# Designing a nanobody against a GIY-YIG domain protein

Our target is a GIY-YIG domain-containing protein from Candidatus Marinimicrobia, or possibly a single domain of it. The site brings together a short piece of strand, the faces of nearby helices and their adjoining loops, offering both hydrophobic side chains and positive charges.

Here is the target: MKQGVVYILECSNGSFYTGVTNNLEERLNLHQRGLASKFTAGHRPVKLVWNSDEMNIDDTILLEKQIKGWRGEKKLALINEEYEKLPELARRYSFKNLNLSS

And here is our starting binder, a nanobody: QVQLQESGGGLVQAGGSLRLSCKASGITLSDYETTWYRQAPGKERELVALINRDGDGNTVDSVKGRFTISRDNVQNTVYLEMNNLKPEDTAVYYCNAKSLLGDENYWGQGTQVTVSS

Backbone model:
Amino acid sequence: MKQGVVYILECSNGSFYTGVTNNLEERLNLHQRGLASKFTAGHRPVKLVWNSDEMNIDDTILLEKQIKGWRGEKKLALINEEYEKLPELARRYSFKNLNLSS
Amino acid sequence: QVQLQESGGGLVQAGGSLRLSCKASGITLSDYETTWYRQAPGKERELVALINRDGDGNTVDSVKGRFTISRDNVQNTVYLEMNNLKPEDTAVYYCNAKSLLGDENYWGQGTQVTVSS
Repeated sequence: MKQGVVYILECSNGSFYTGVTNNLEERLNLHQRGLASKFTAGHRPVKLVWNSDEMNIDDTILLEKQIKGWRGEKKLALINEEYEKLPELARRYSFKNLNLSS
Repeated sequence: QVQLQESGGGLVQAGGSLRLSCKASGITLSDYETTWYRQAPGKERELVALINRDGDGNTVDSVKGRFTISRDNVQNTVYLEMNNLKPEDTAVYYCNAKSLLGDENYWGQGTQVTVSS
């Protein structure tokens, strides 16, 4: 029961917000209503541009922290699902939305 | 044992003020997202205000400028400051604390706020 997803929102000013949740639909609704974070509230509307598969809570926290530390090129690679450019993700985490069968 | 205890409700004239408190035991509220909800008779429970783990407090548009949510980490208490109260604010107000990933979800018993015209 301790599972979650990591997600990335694109804000109206072009910036990205990284967060975690166990209910993505509910969390996105809170962001759009300006309730989840002062940052996203000031840059609405927001758009969900990427999310992980469900994974355990420890991995969720670690992945969120890793993504928050990335510069724009890595964030864009993730958002565009260019996972071959992000080998650290494939080694550490099992993602159903990683397309390794190409 | 995790408990959330609301207090500060009561009967107040329109235009008046109240401060609701949600005191927690068994958890540290700064690790949780705390939400005030309210439920008027015959209506669905509705979100009123939310304060996140970083202390960013926000309110829904219908009470913006009148209600403020805040947290005192020393007292382990979240407050809802309600000013310029209106009869339509009459409801039972509930405190909710939810963990980062929502796997812990705690509710208080509620406190009645009644605003007379």

Residues are numbered sequentially along each chain, with no antibody numbering scheme. Every structure and outcome we discuss is a computed prediction, untested in the laboratory.

At the start, all three binding loops reach the target. In CDR1, E33 forms a salt bridge with target R27. In CDR2, L50 rests on target L30, N52 hydrogen-bonds to the backbone of target A36, D56 lies against target K38, and N58 meets target G34 and L35. The binder's framework also contacts L35, through L47 and V60. In CDR3, L100 sits on target V20, while L101 touches target G4, V20, T21 and I57 and makes a backbone hydrogen bond to N22.

Each mutant is made from, and compared with, the best design so far, which we call the working design.

## CDR2 and the target stretch from G34 to K38

We begin with N58→M in CDR2, and predicted affinity is higher. The asparagine lies against target G34 and L35, whereas the methionine extends along L35, A36 and S37. Binder D56 also gains a hydrogen bond to the backbone of target K38. A flexible, nonpolar side chain plausibly suits the surface around L35, although the new hydrogen bond may share the credit. This mutant becomes the working design.

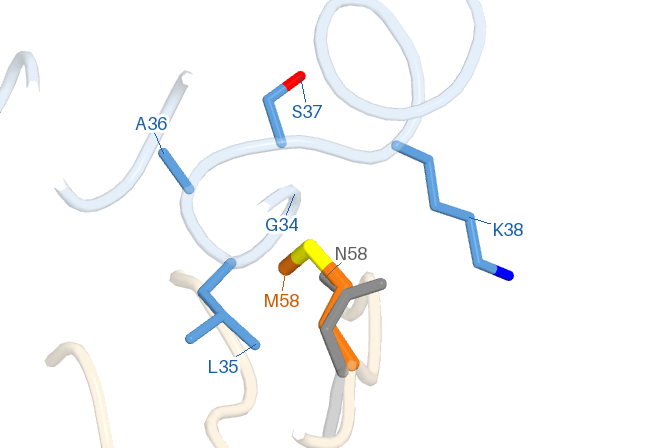
N58→M beside target residues G34 to K38, with the old side chain in gray, the new one in orange and the target's residues in blue. Each close-up shows one of several predicted models, with close polar atoms joined by dashes; the text counts only contacts that most of the models share.

Next comes N52→I, in the same loop, which is expected to hurt badly. The asparagine hydrogen-bonds to the backbone of target A36, and with isoleucine there the binder can no longer be placed reliably. An isoleucine side chain cannot make that bond, so it may leave a polar backbone group without a partner. We keep N52.

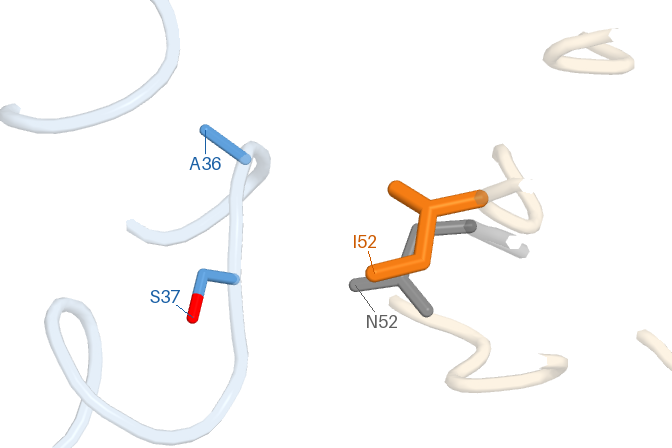
N52→I, shown with target A36 and S37.

With D56→G, also in CDR2, the nanobody is predicted to bind far more weakly. The aspartate both rests against target K38 and hydrogen-bonds to its backbone. The mutant gives no trustworthy arrangement to inspect, but glycine removes the side chain altogether and may also loosen the loop.

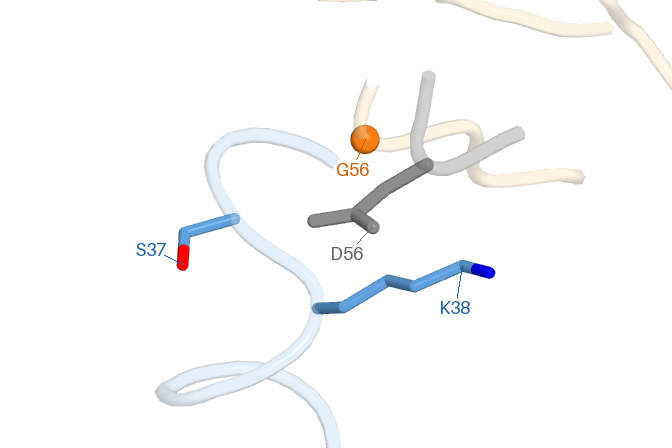
D56→G, shown with target S37 and K38.

What about D56→I? Predicted affinity is again much lower, and the binding geometry is uncertain. Isoleucine has bulk to offer target K38, but neither a hydrogen-bonding side chain nor a negative charge. Together with the glycine result, this suggests that the aspartate's polar chemistry is what counts.

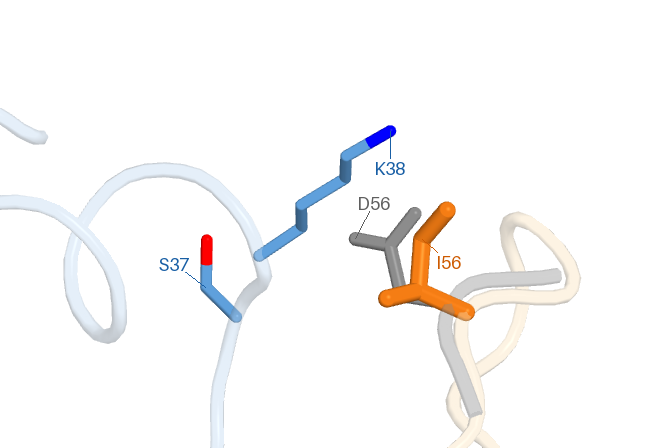
Target S37 and K38 alongside the D56→I substitution.

## CDR1 and target R27

Moving to CDR1, the E33→S mutant is expected to be a far weaker binder. The glutamate forms a salt bridge with R27, on a target helix. Serine is polar but short and uncharged, so it cannot replace that pairing, and no convincing complex emerges. The salt bridge looks like an anchor.

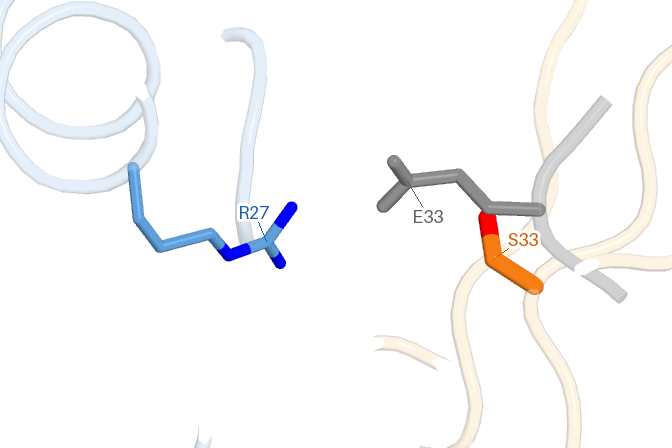
E33→S, shown with target R27.

Reversing the charge with E33→R is also far inferior by the score. We have no dependable contacts for this mutant, but in the earlier orientation its arginine would face target R27, trading attraction for likely repulsion. Both substitutions point to a need for negative charge here, and E33 stays.

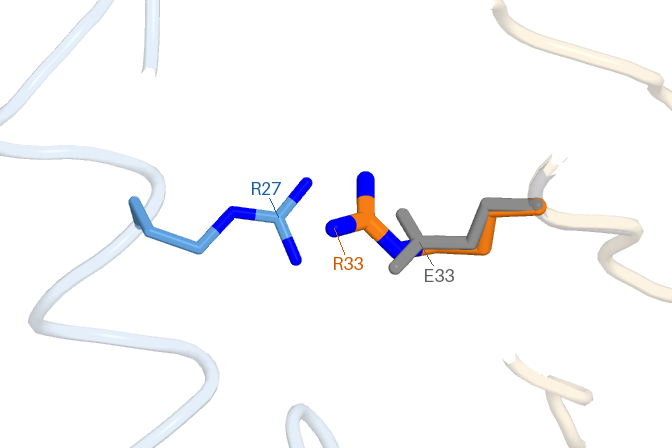
The E33→R mutant laid onto the earlier design's pose, with target R27.

## The CDR2 and CDR3 sides of the interface

Back in CDR2, N52→S lowers predicted affinity sharply. Where asparagine bonds to the backbone of target A36, serine leaves the binder without a well-defined placement. Its hydroxyl can form hydrogen bonds, so polarity alone seems insufficient. Since isoleucine fares badly too, the reach and geometry of the amide probably matter.

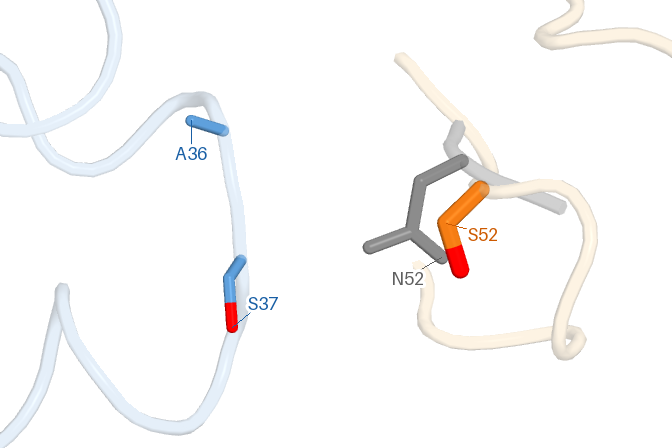
Target A36 and S37 alongside the N52→S substitution.

In CDR3, L101→F leaves predicted affinity about the same. In the working design, the leucine contacts target V20, T21, I57 and T60. Phenylalanine keeps these and the backbone hydrogen bond to target N22, and adds packing against G4, N22 and I61. Notice that touching more of the target does not necessarily improve a design. We do not adopt it.

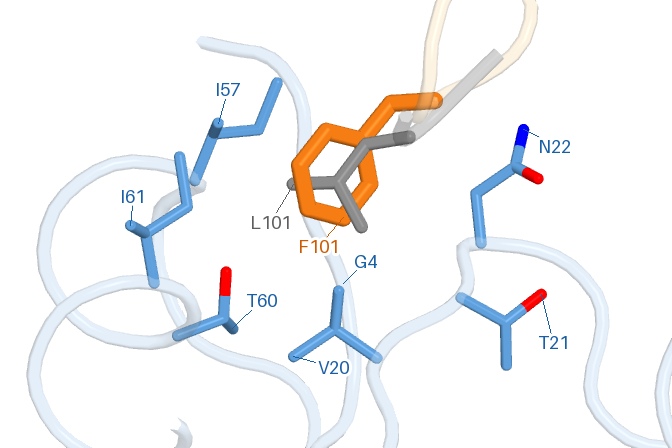
L101→F among target G4, V20, T21, N22, I57, T60 and I61.

Returning to CDR2, D56→W is predicted to bind more weakly. The tryptophan spreads over target S37, K38 and A41, but the hydrogen bond to the K38 backbone is gone. Its neighbours suffer too: binder N52 loses its bond to target A36, and binder M58 loses contact with target S37. The setback is smaller than with glycine or isoleucine, perhaps because the ring's packing partly compensates. Aspartate remains.

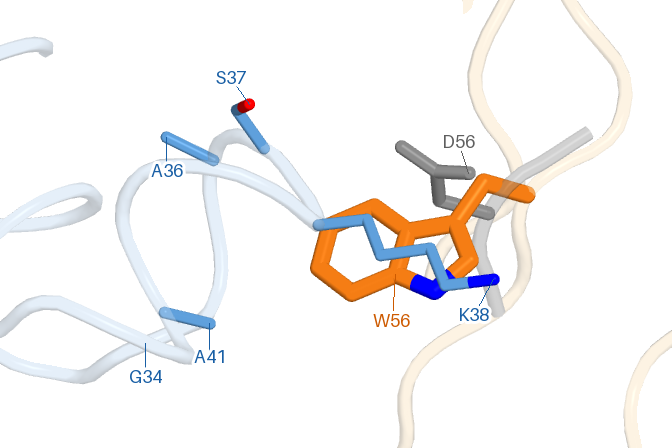
D56→W with target G34, A36, S37, K38 and A41.

Further along CDR2, T59→M is expected neither to help nor to hurt. Threonine only grazes target L35, and methionine does the same. The side chain favored at neighbouring position 58 apparently finds little to engage from here, so the working design keeps T59.

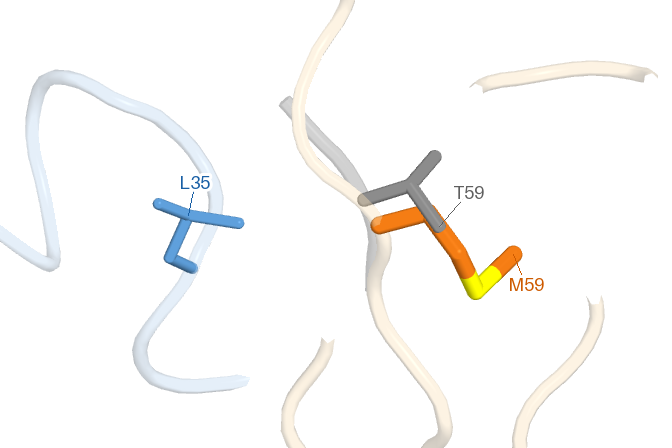
T59→M, shown with target L35.

The CDR3 substitution G102→E is roughly level by the score. Glycine makes only glancing contact with target N22. Glutamate settles against that residue and forms a salt bridge with target R27, but also comes close to the negative charge of target E26. Attraction and repulsion may cancel, and the substitution is not carried forward.

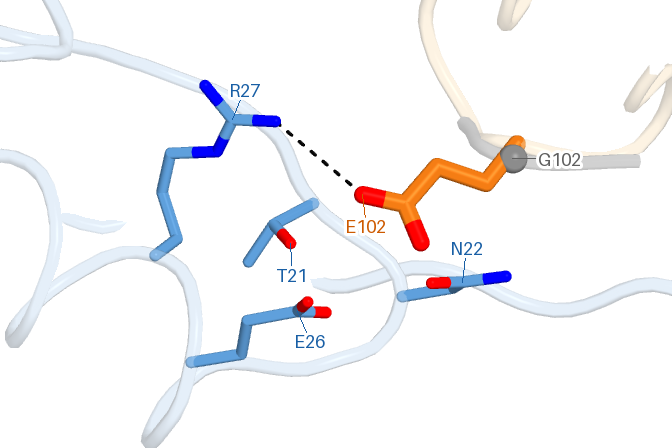
G102→E near target T21, N22, E26 and R27.

Now take L50→F in CDR2, where predicted affinity is much lower. In the working design this leucine just brushes target L35, and with phenylalanine the complex cannot be modelled with confidence. Losing so slight a contact would hardly explain the drop. More likely, the rigid ring crowds its surroundings and disturbs the fit.

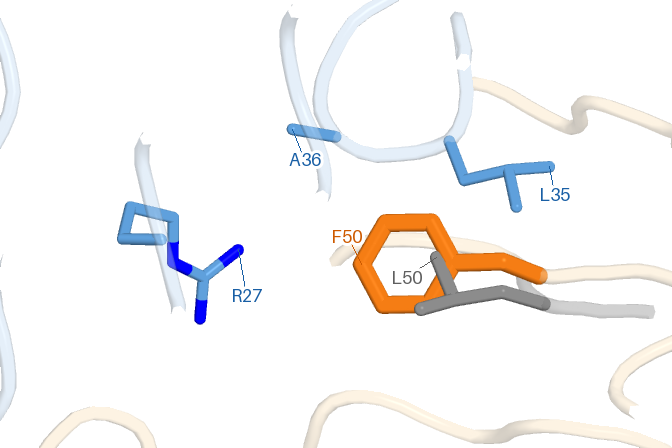
L50→F with target R27, L35 and A36.

With L101→S in CDR3, the nanobody is predicted to bind about as tightly as before. Serine gives up the leucine's packing against target V20, T21, I57 and T60 and touches K2 instead, while retaining the backbone hydrogen bond to N22. Meanwhile, binder L100 picks up contact with target I57, which may offset the loss. The working design is unchanged.

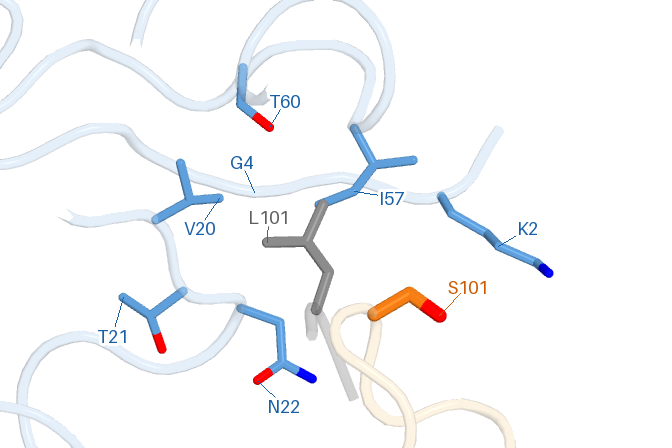
L101→S among target K2, V20, T21, N22, I57 and T60.

In CDR2 again, the L50→V mutant is expected to be a stronger binder. Leucine and valine both make only marginal contact with target L35, so the contacts do not explain the gain. Set beside the phenylalanine result, it suggests a tight space where a smaller side chain lets the surrounding interface settle. V50 joins M58 in the working design.

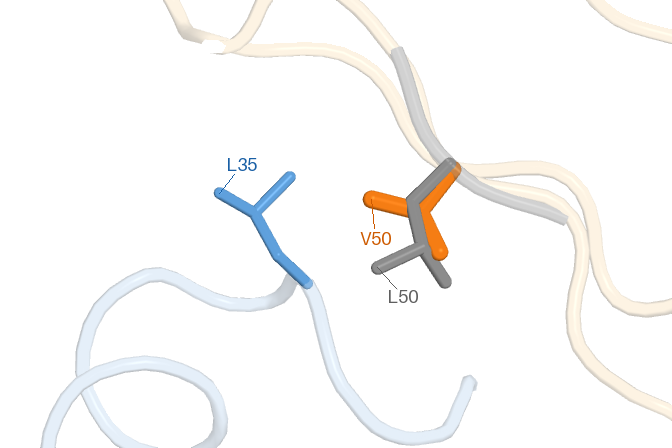
L50→V, shown with target L35.

## Around target K2, N22 and K38

In CDR3, L101→A raises predicted affinity. Alanine exchanges the leucine's contacts with target V20, T21, I57 and T60 for one with K2. The backbone hydrogen bond to target N22 passes from binder position 101 to L100, which also gains packing against target I57.

Small size cannot be the whole story, because serine brings similar contacts without a gain. Only with alanine does the hydrogen bond move, so the loop may be better seated, though the serine mutant also lacks V50 and the comparison is imperfect. We carry A101 forward.

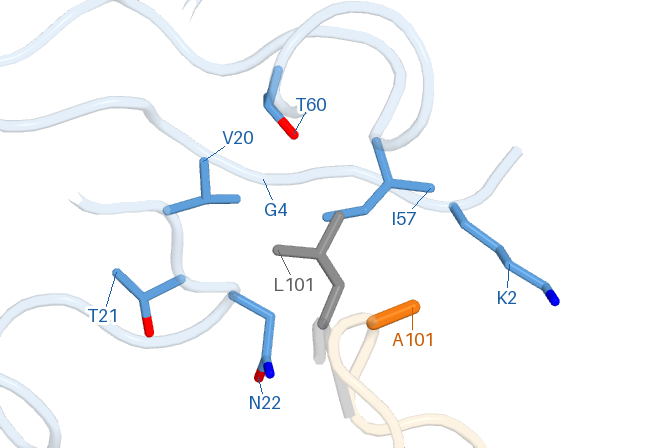
Target K2, V20, T21, N22, I57 and T60 around the L101→A substitution.

Nearby in CDR3, D103→W is inferior by the score. The aspartate lies against target K2 and forms a salt bridge with it. Tryptophan contacts target K2, Q3, N22 and I57 and hydrogen-bonds to the Q3 backbone, but gives up the charge pair. Binder L100 also loses its packing against target I57 and I61, and the hydrogen bond to N22 returns to binder A101. The lost salt bridge, the disturbed L100 or both could be responsible. We keep D103.

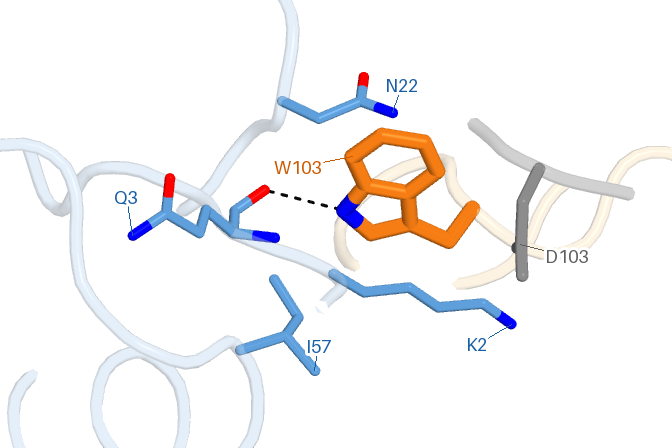
D103→W with target K2, Q3, N22 and I57.

Over in CDR2, G57→D makes no real difference to predicted affinity. Glycine scarcely reaches target K38, while aspartate forms a salt bridge with it. That lysine already has binder D56 beside it, so a second acid may gain too little to repay the cost of shedding water. G57 stays.

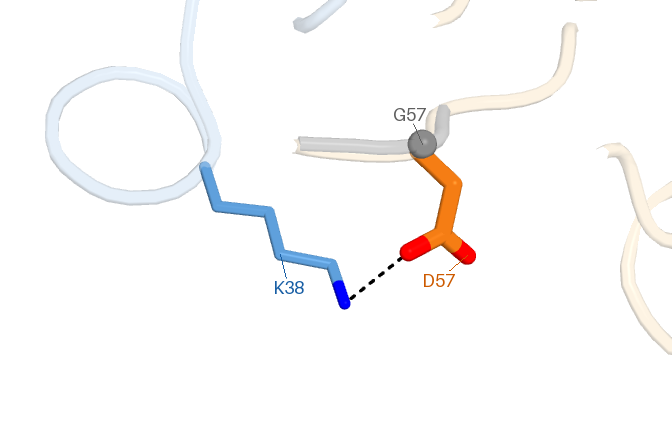
G57→D, shown with target K38.

## The interface as a whole

The best design overall is L50→V/N58→M/L101→A. It is predicted to bind far more tightly than the starting nanobody, with moderate confidence in the modelled interface.

Its sequence is: QVQLQESGGGLVQAGGSLRLSCKASGITLSDYETTWYRQAPGKERELVAVINRDGDGMTVDSVKGRFTISRDNVQNTVYLEMNNLKPEDTAVYYCNAKSLAGDENYWGQGTQVTVSS

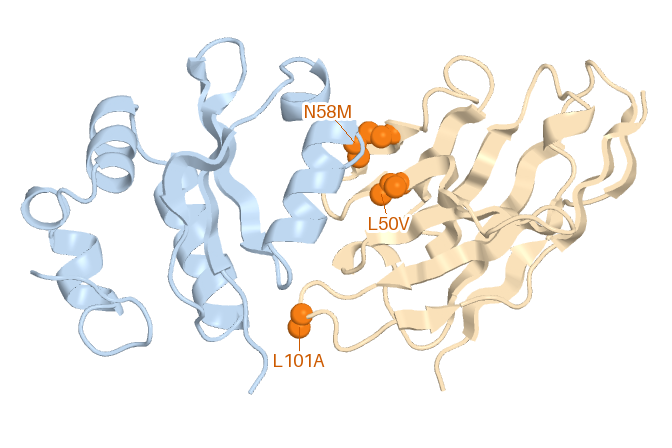
The whole final complex, with the target in pale blue, the binder in pale orange and the side chains that differ from the start as orange spheres.

So what does this target want from a binder? The predictions favor a specific set of polar anchors: E33 paired with target R27, N52 bonded to the backbone of target A36, and D56 bonded to the backbone of target K38. They also prefer aspartate to tryptophan at binder position 103, opposite target K2.

Around those anchors, they favor nonpolar side chains of suitable size. A flexible methionine at binder position 58 follows target L35 to S37, with framework L47 and V60, neither of them varied, also resting on L35. A compact valine suits position 50. In CDR3, alanine at 101 appears to let L100 lie against target V20, I57 and I61 and take over the backbone bond to N22.

The predictions argue against replacing the anchors, even with a large residue that touches more surface, and against an aromatic ring at binder position 50. Extra salt bridges from positions 57 and 102 bring no clear benefit. The expected gains come from preserving the polar anchors and adjusting the size and character of the side chains around them.